# Shaping a minibinder against a Fido domain protein

A protein surface that mixes oily and charged side chains poses a chemical problem: a binder must cover the nonpolar groups without stranding charges away from water. The target here, a Fido domain-containing protein from Fusobacterium, offers such a site, built mostly from helices.

Target sequence: MDYQLKNSNSDGEKLKIILEYHIKFERIHPFSDGNGRTGRLIMLALMLENNLTPFVITVENKAKYMDILRNQDIESFVGLVEPLMEEEKKRIIAFKKLSNLQI

Starting binder, 88 residues: SNAFEIAFKRASEGNQEALYMYLRLLKYFDPENAEAIDRLRELSEKPKVPERIRAELREILEAVDAGKITAKEAIERTASFAERLANQ

Predicted structure:
Amino acid sequence: MDYQLKNSNSDGEKLKIILEYHIKFERIHPFSDGNGRTGRLIMLALMLENNLTPFVITVENKAKYMDILRNQDIESFVGLVEPLMEEEKKRIIAFKKLSNLQI
Amino acid sequence: SNAFEIAFKRASEGNQEALYMYLRLLKYFDPENAEAIDRLRELSEKPKVPERIRAELREILEAVDAGKITAKEAIERTASFAERLANQ
């Protein structure tokens, strides 16, 4: 995985590699901590290291996320995650703006 | 490596995406609260962390030090503050 990330040049390629790794991780260690927190934290770290906007799986998306893992459906995973990343970018923009306002 | 450490390091270096995610997710990174207060205290002293964030952390930490709130309450207040700034 680290070699694939070093050789990838686009955010889309990096995202797909990270999401594929997450699918494989959860297949080998299916929710080893009981709710999949470990795998999702690893995914968060990889996204931060690769300058990708992190995301959170919401309650409303949990069922689709679980189907994606069960079916190992990387294309649906990308399709789920990209809108979530866009929403998080909006939250981060607001956070940056308001965190820098007056003391 | 540890996702908790990566997020903290990036937040300390001024990465505001990492800062937001760290503050939002702190209770999930450290569910026992063992390191969380020490980490918030470190962030409150990092010059690359925005002053508005550092000032809020100092107020929360003063309340902890005075015994007015628990560590758990401080973590929850920190996450709520970050979420309020993020949700317009």

All structures and effects on binding below are computed predictions, not measurements. Each variant makes one swap in the template, meaning the best design so far, and is compared with it.

## Y28T

Binder Y28, on helix 2, only grazes target R37. The Y28T variant is predicted to gain a great deal of affinity and becomes the template. T28 packs against target V56, while binder F4 and F29 pick up target L41 and R40. Removing the bulky ring probably lets this end of the binder settle more snugly.

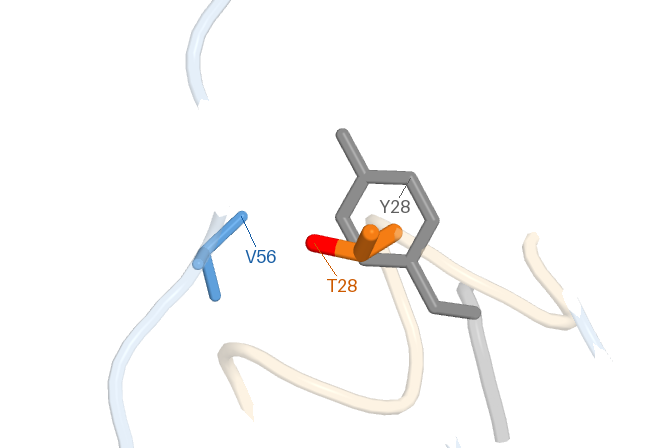
Y28T beside target V56, with the old binder laid onto the new pose, the old side chain gray, the new one orange and target residues blue. Here and below, any dashes link polar atoms that lie close in one sampled model; the discussion ignores those that don't recur across predictions.

## R52E

Binder R52, on helix 4, hydrogen-bonds to the backbone of target L98 and rests on S99. The predicted outcome for R52E is a large loss, so the template stands. E52 merely brushes target L98, S99 and L101. Arginine can donate a hydrogen bond to a backbone carbonyl and glutamate cannot, which likely explains the drop.

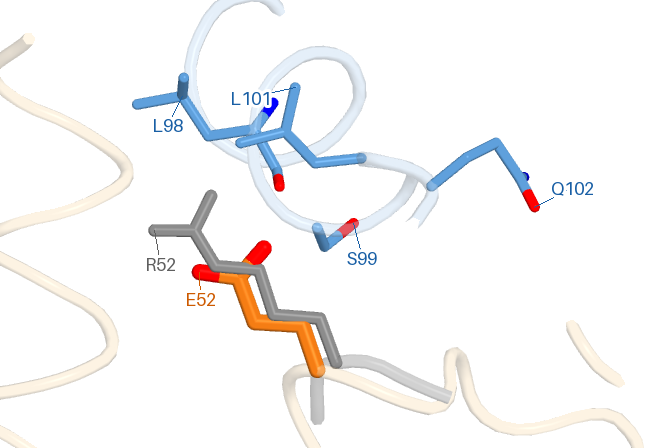
R52E near target L98, S99, L101 and Q102.

## Q16P

Binder Q16, on helix 2, lies against target K96 and hydrogen-bonds to S99 and N100. With Q16P, predicted binding stays put, and the swap is left behind. P16 keeps only the K96 contact. The hydrogen bonds may be worth little, or new packing by binder A18 and M21 may compensate.

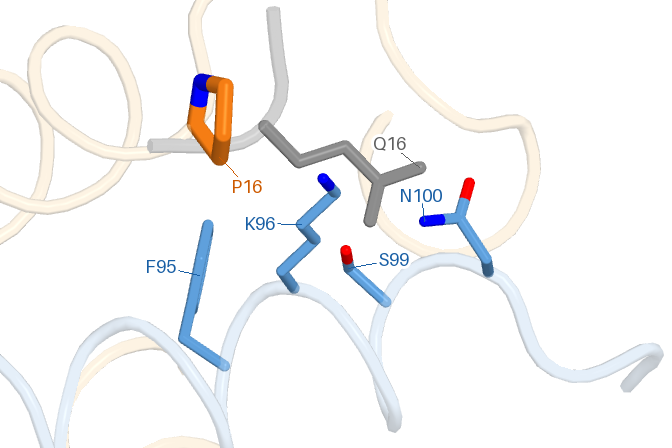
Q16P near target F95, K96, S99 and N100.

## M21D

Binder M21, on helix 2, packs against target P54. The modelled M21D interface is far worse than the template's, and methionine stays. D21 touches target L48 and P54, and helix 1 shifts its contacts. Pressing a carboxylate against nonpolar residues probably strips away its water and offers nothing in return.

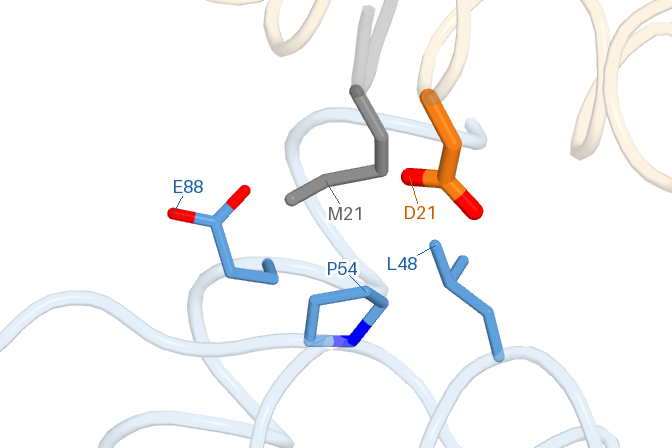
M21D among target L48, P54 and E88.

## R24E

Binder R24, on helix 2, packs on target V56 and E88, forms a salt bridge with E88 and sits near the like-charged R91. The R24E variant is predicted to keep about the same affinity and is not adopted. E24 still touches V56 but now faces a like charge in E88. With opposite target charges nearby, either sign may meet both attraction and repulsion.

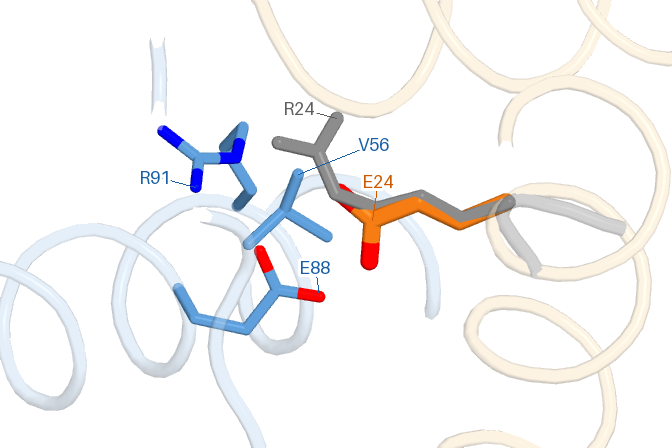
R24E among target V56, E88 and R91.

## I6T

Binder I6, on helix 1, covers target A45, L48 and E49. Against the template, the computed outcome for I6T is a loss, and the swap is dropped. T6 hardly reaches E49 and leaves the other two. Threonine is branched like isoleucine, but seems too short and polar to cover this patch.

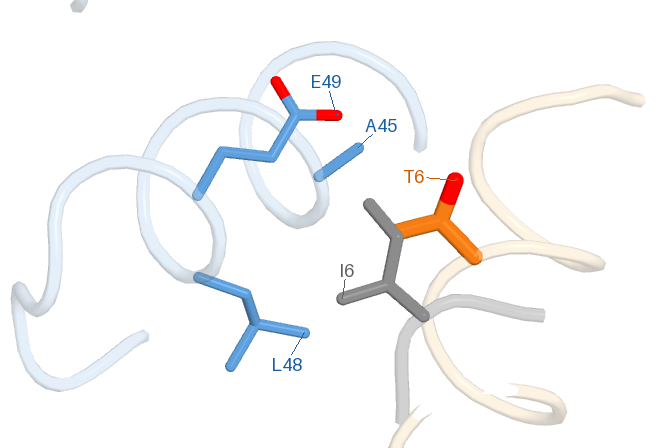
I6T facing target A45, L48 and E49.

## I6A

This swap replaces the same isoleucine, which spans target A45, L48 and E49. With I6A, predicted binding goes down, so I6 remains. A6 also just skims E49. Since alanine is nonpolar and suits helices, lost reach is the likeliest explanation for both results at this position.

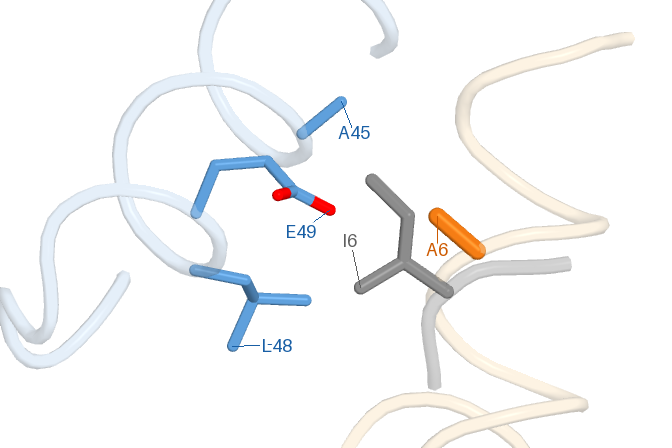
I6A facing target A45, L48 and E49.

## Y20Q

Binder Y20, on helix 2, packs against target R91, I92 and F95. The Y20Q interface is predicted to be much worse than the template's, and tyrosine stays. Q20 touches the same residues and even adds a hydrogen bond to target E88, while binder A3 and F4 lose contacts. A slim polar side chain probably cannot replace the broad face of a ring.

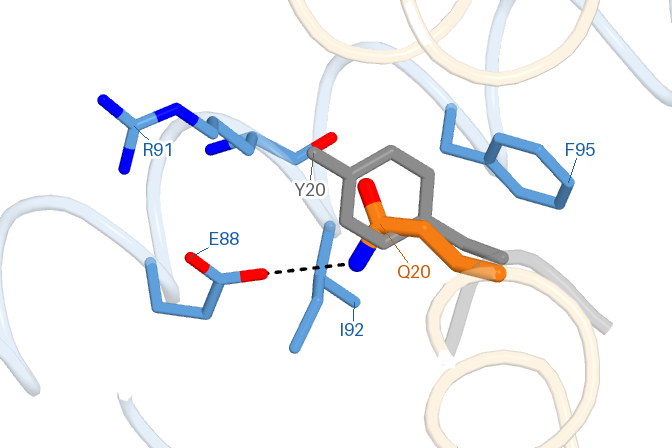
Y20Q among target E88, R91, I92 and F95.

## A86V

Binder A86, on helix 5, rests against target R91. The A86V variant is expected to lose much of its affinity and is discarded. V86 adds a contact with target F95, but binder F4, R24 and F29 each lose one. Valine branches right beside the backbone, so it may crowd this spot and tilt the binder.

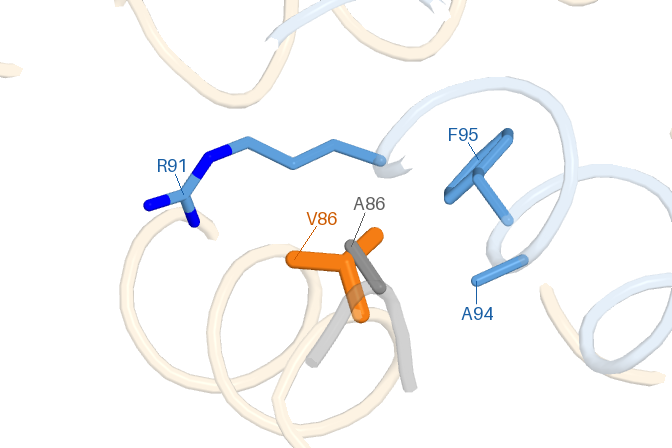
A86V near target R91, A94 and F95.

## R52F

Binder R52 again starts with its hydrogen bond to the backbone of target L98 and its packing on S99. The predicted result for R52F is a large loss, leaving the template unchanged. The variant has no reliable modelled pose, so its contacts cannot be read. Like glutamate, phenylalanine lacks a side-chain donor, which fits a need for that hydrogen bond.

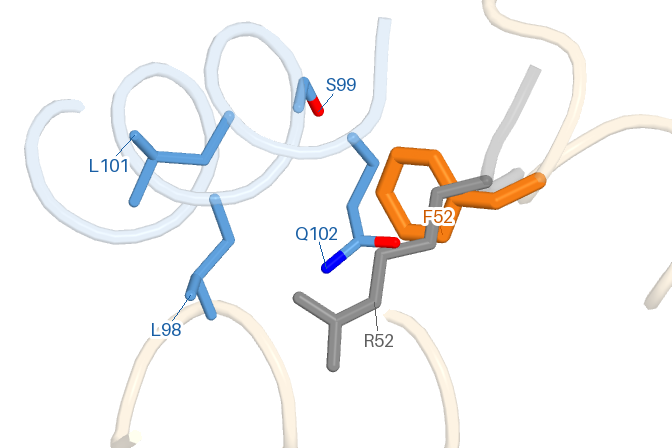
R52F near target L98, S99, L101 and Q102.

## D30P

Binder D30, in the loop after helix 2, has no lasting contact with the target. With D30P, predicted binding goes up, and this variant becomes the template. The backbone at P30 hydrogen-bonds to target R37; elsewhere, binder Y20 bonds to target E88 and binder L23 meets target F95. Proline restricts the backbone and may hold the loop in a shape that suits R37.

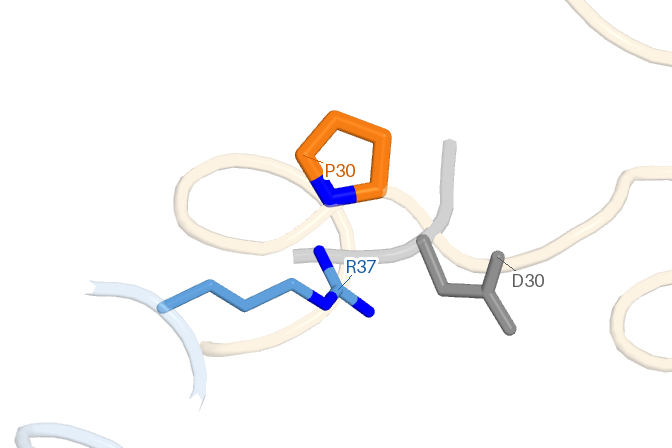
D30P beside target R37.

## E51K

Binder E51, on helix 4, makes no consistent target contact. The computed E51K interface is about equal to the template's, so the swap is not kept. K51 also stays clear of the target, which is presumably why reversing the charge matters so little.

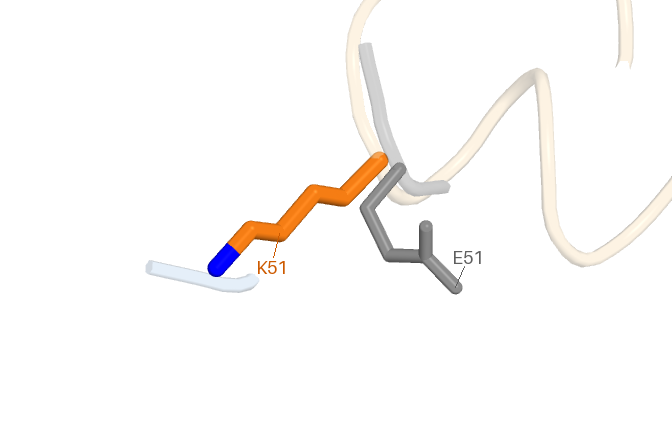
E51K, with no target residue close enough to draw.

## A86Q

Binder A86 still sits against target R91. The A86Q variant is predicted to hold its affinity, and alanine stays. Q86 packs on target L98 instead. Glutamine is larger than valine but flexible and unbranched near the backbone, suggesting that shape matters more than size here.

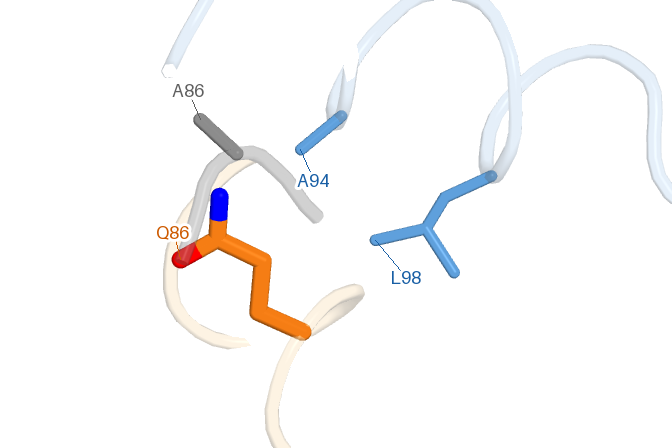
A86Q near target A94 and L98, with the old binder laid onto the new pose.

## A3V

Binder A3, on helix 1, touches target L44 and A45. The modelled outcome for A3V is a wash, and the template is unchanged. V3 also reaches target L41, but binder F4 loses that same contact, so one neighbour may simply replace the other.

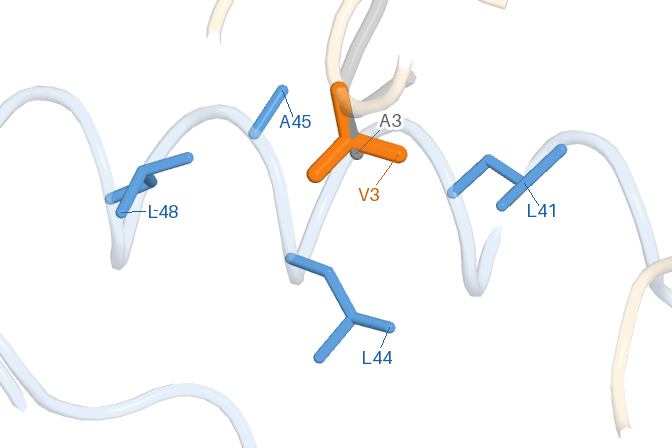
A3V facing target L41, L44, A45 and L48.

## L23F

Binder L23, on helix 2, packs against target F95. With L23F, predicted binding rises, making this variant the template. F23 keeps the same partner, binder A82 joins it there, and binder Q16 loses its hydrogen bond to target S99. The larger ring plausibly fills the space around F95 more completely.

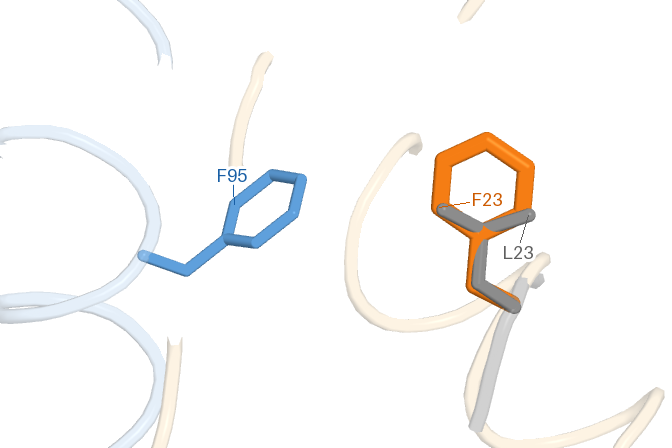
L23F beside target F95.

## R24M

Binder R24 touches target V56 and pairs with E88, close to R91. The predicted R24M interface is worse than the template's, so arginine stays. M24 scarcely meets E88 and leaves V56, as does binder T28. Glutamate was tolerated on an earlier template, so the lost salt bridge alone is an unlikely cause. Arginine and glutamate both carry a charge and keep the V56 contact, and either feature may matter.

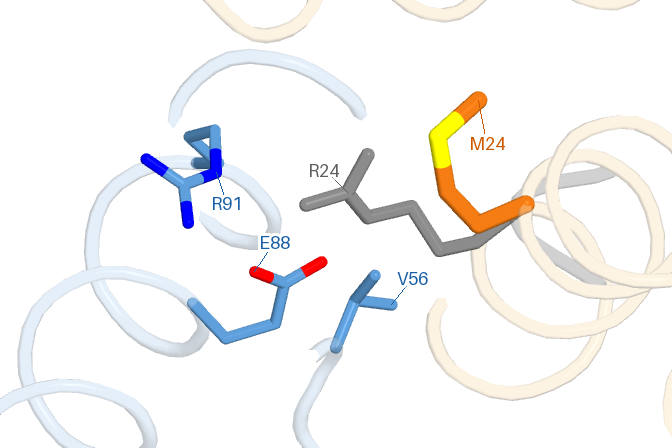
R24M among target V56, E88 and R91.

## L19F

Binder L19, on helix 2, also packs against target F95. The L19F variant is predicted to lose affinity and is set aside. F19 still touches F95, while binder P50 loses target S99 and binder N87 loses its hydrogen bond to target R91. The local contact does not explain the result, though an extra ring may crowd its neighbours.

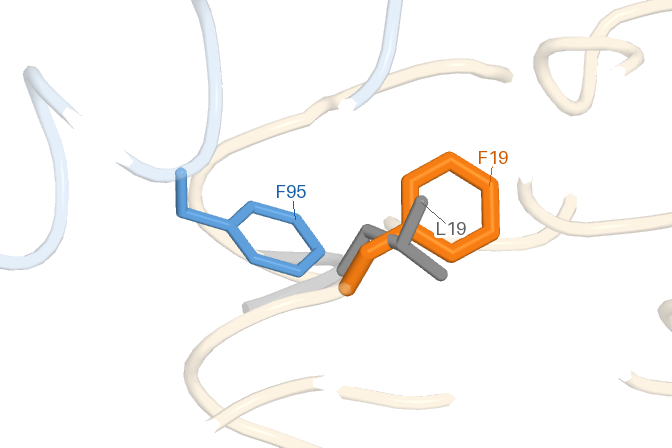
L19F beside target F95.

## Q16E

Binder Q16 now rests on target K96 and hydrogen-bonds to N100. The predicted outcome for Q16E is essentially no change, and glutamine stays. E16 keeps both contacts and adds a hydrogen bond to target S99. Together with the proline result, this suggests that these hydrogen bonds contribute little.

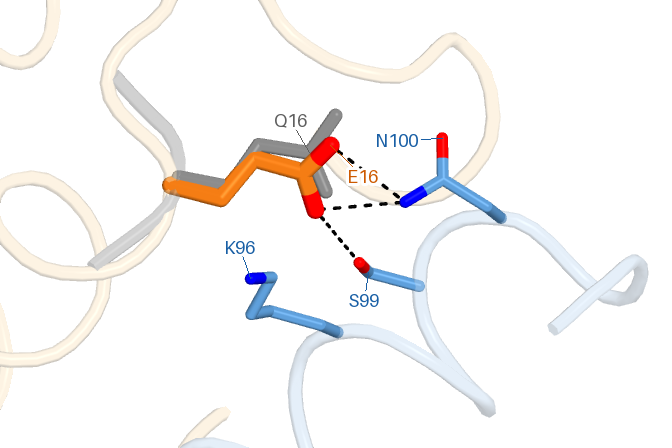
Q16E near target K96, S99 and N100.

## The final design

The best design overall carries Y28T+D30P+L23F and is predicted to bind far better than the start, with a confidently modelled interface.

Final sequence: SNAFEIAFKRASEGNQEALYMYFRLLKTFPPENAEAIDRLRELSEKPKVPERIRAELREILEAVDAGKITAKEAIERTASFAERLANQ

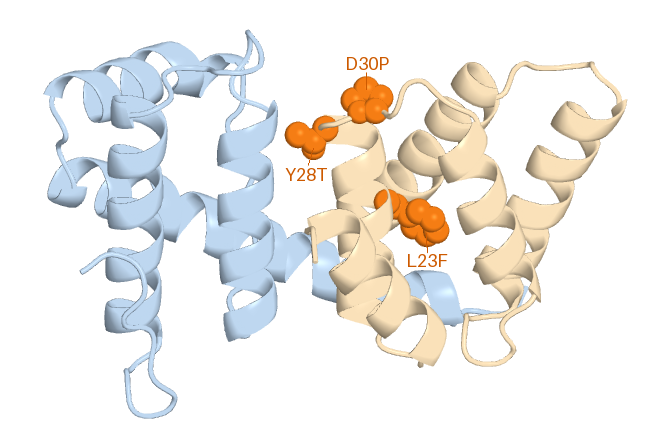
The final complex, with the target pale blue, the binder pale orange and the changed side chains as orange spheres.

## What this target wants from a binder

The predictions favor close nonpolar packing in two areas. Around target F95, they prefer aromatic rings at binder positions 20 and 23, but leucine at 19. Along the target helix bearing L41 to E49, they prefer isoleucine's reach at binder position 6, with methionine at 21 covering nearby target P54. Binder F4, F29, I53 and L85 also pack in these areas, though they remain untested.

At the edges, the predictions favor binder R52 bonding to the backbone of target L98, a compact threonine at binder position 28 against target V56, and proline at binder position 30 near target R37. Binder position 24 accepts either charge but fares worse with methionine. Binder positions 3, 16 and 51 tolerate the swaps tried, and 86 accepts alanine or glutamine.

The changes to avoid, by these predictions, are replacing binder R52 or the ring at 20, putting a carboxylate at 21, shortening 6, and introducing valine at 86 or phenylalanine at 19. An added contact is no guarantee of better predicted binding, so judge each swap by how the whole binder sits.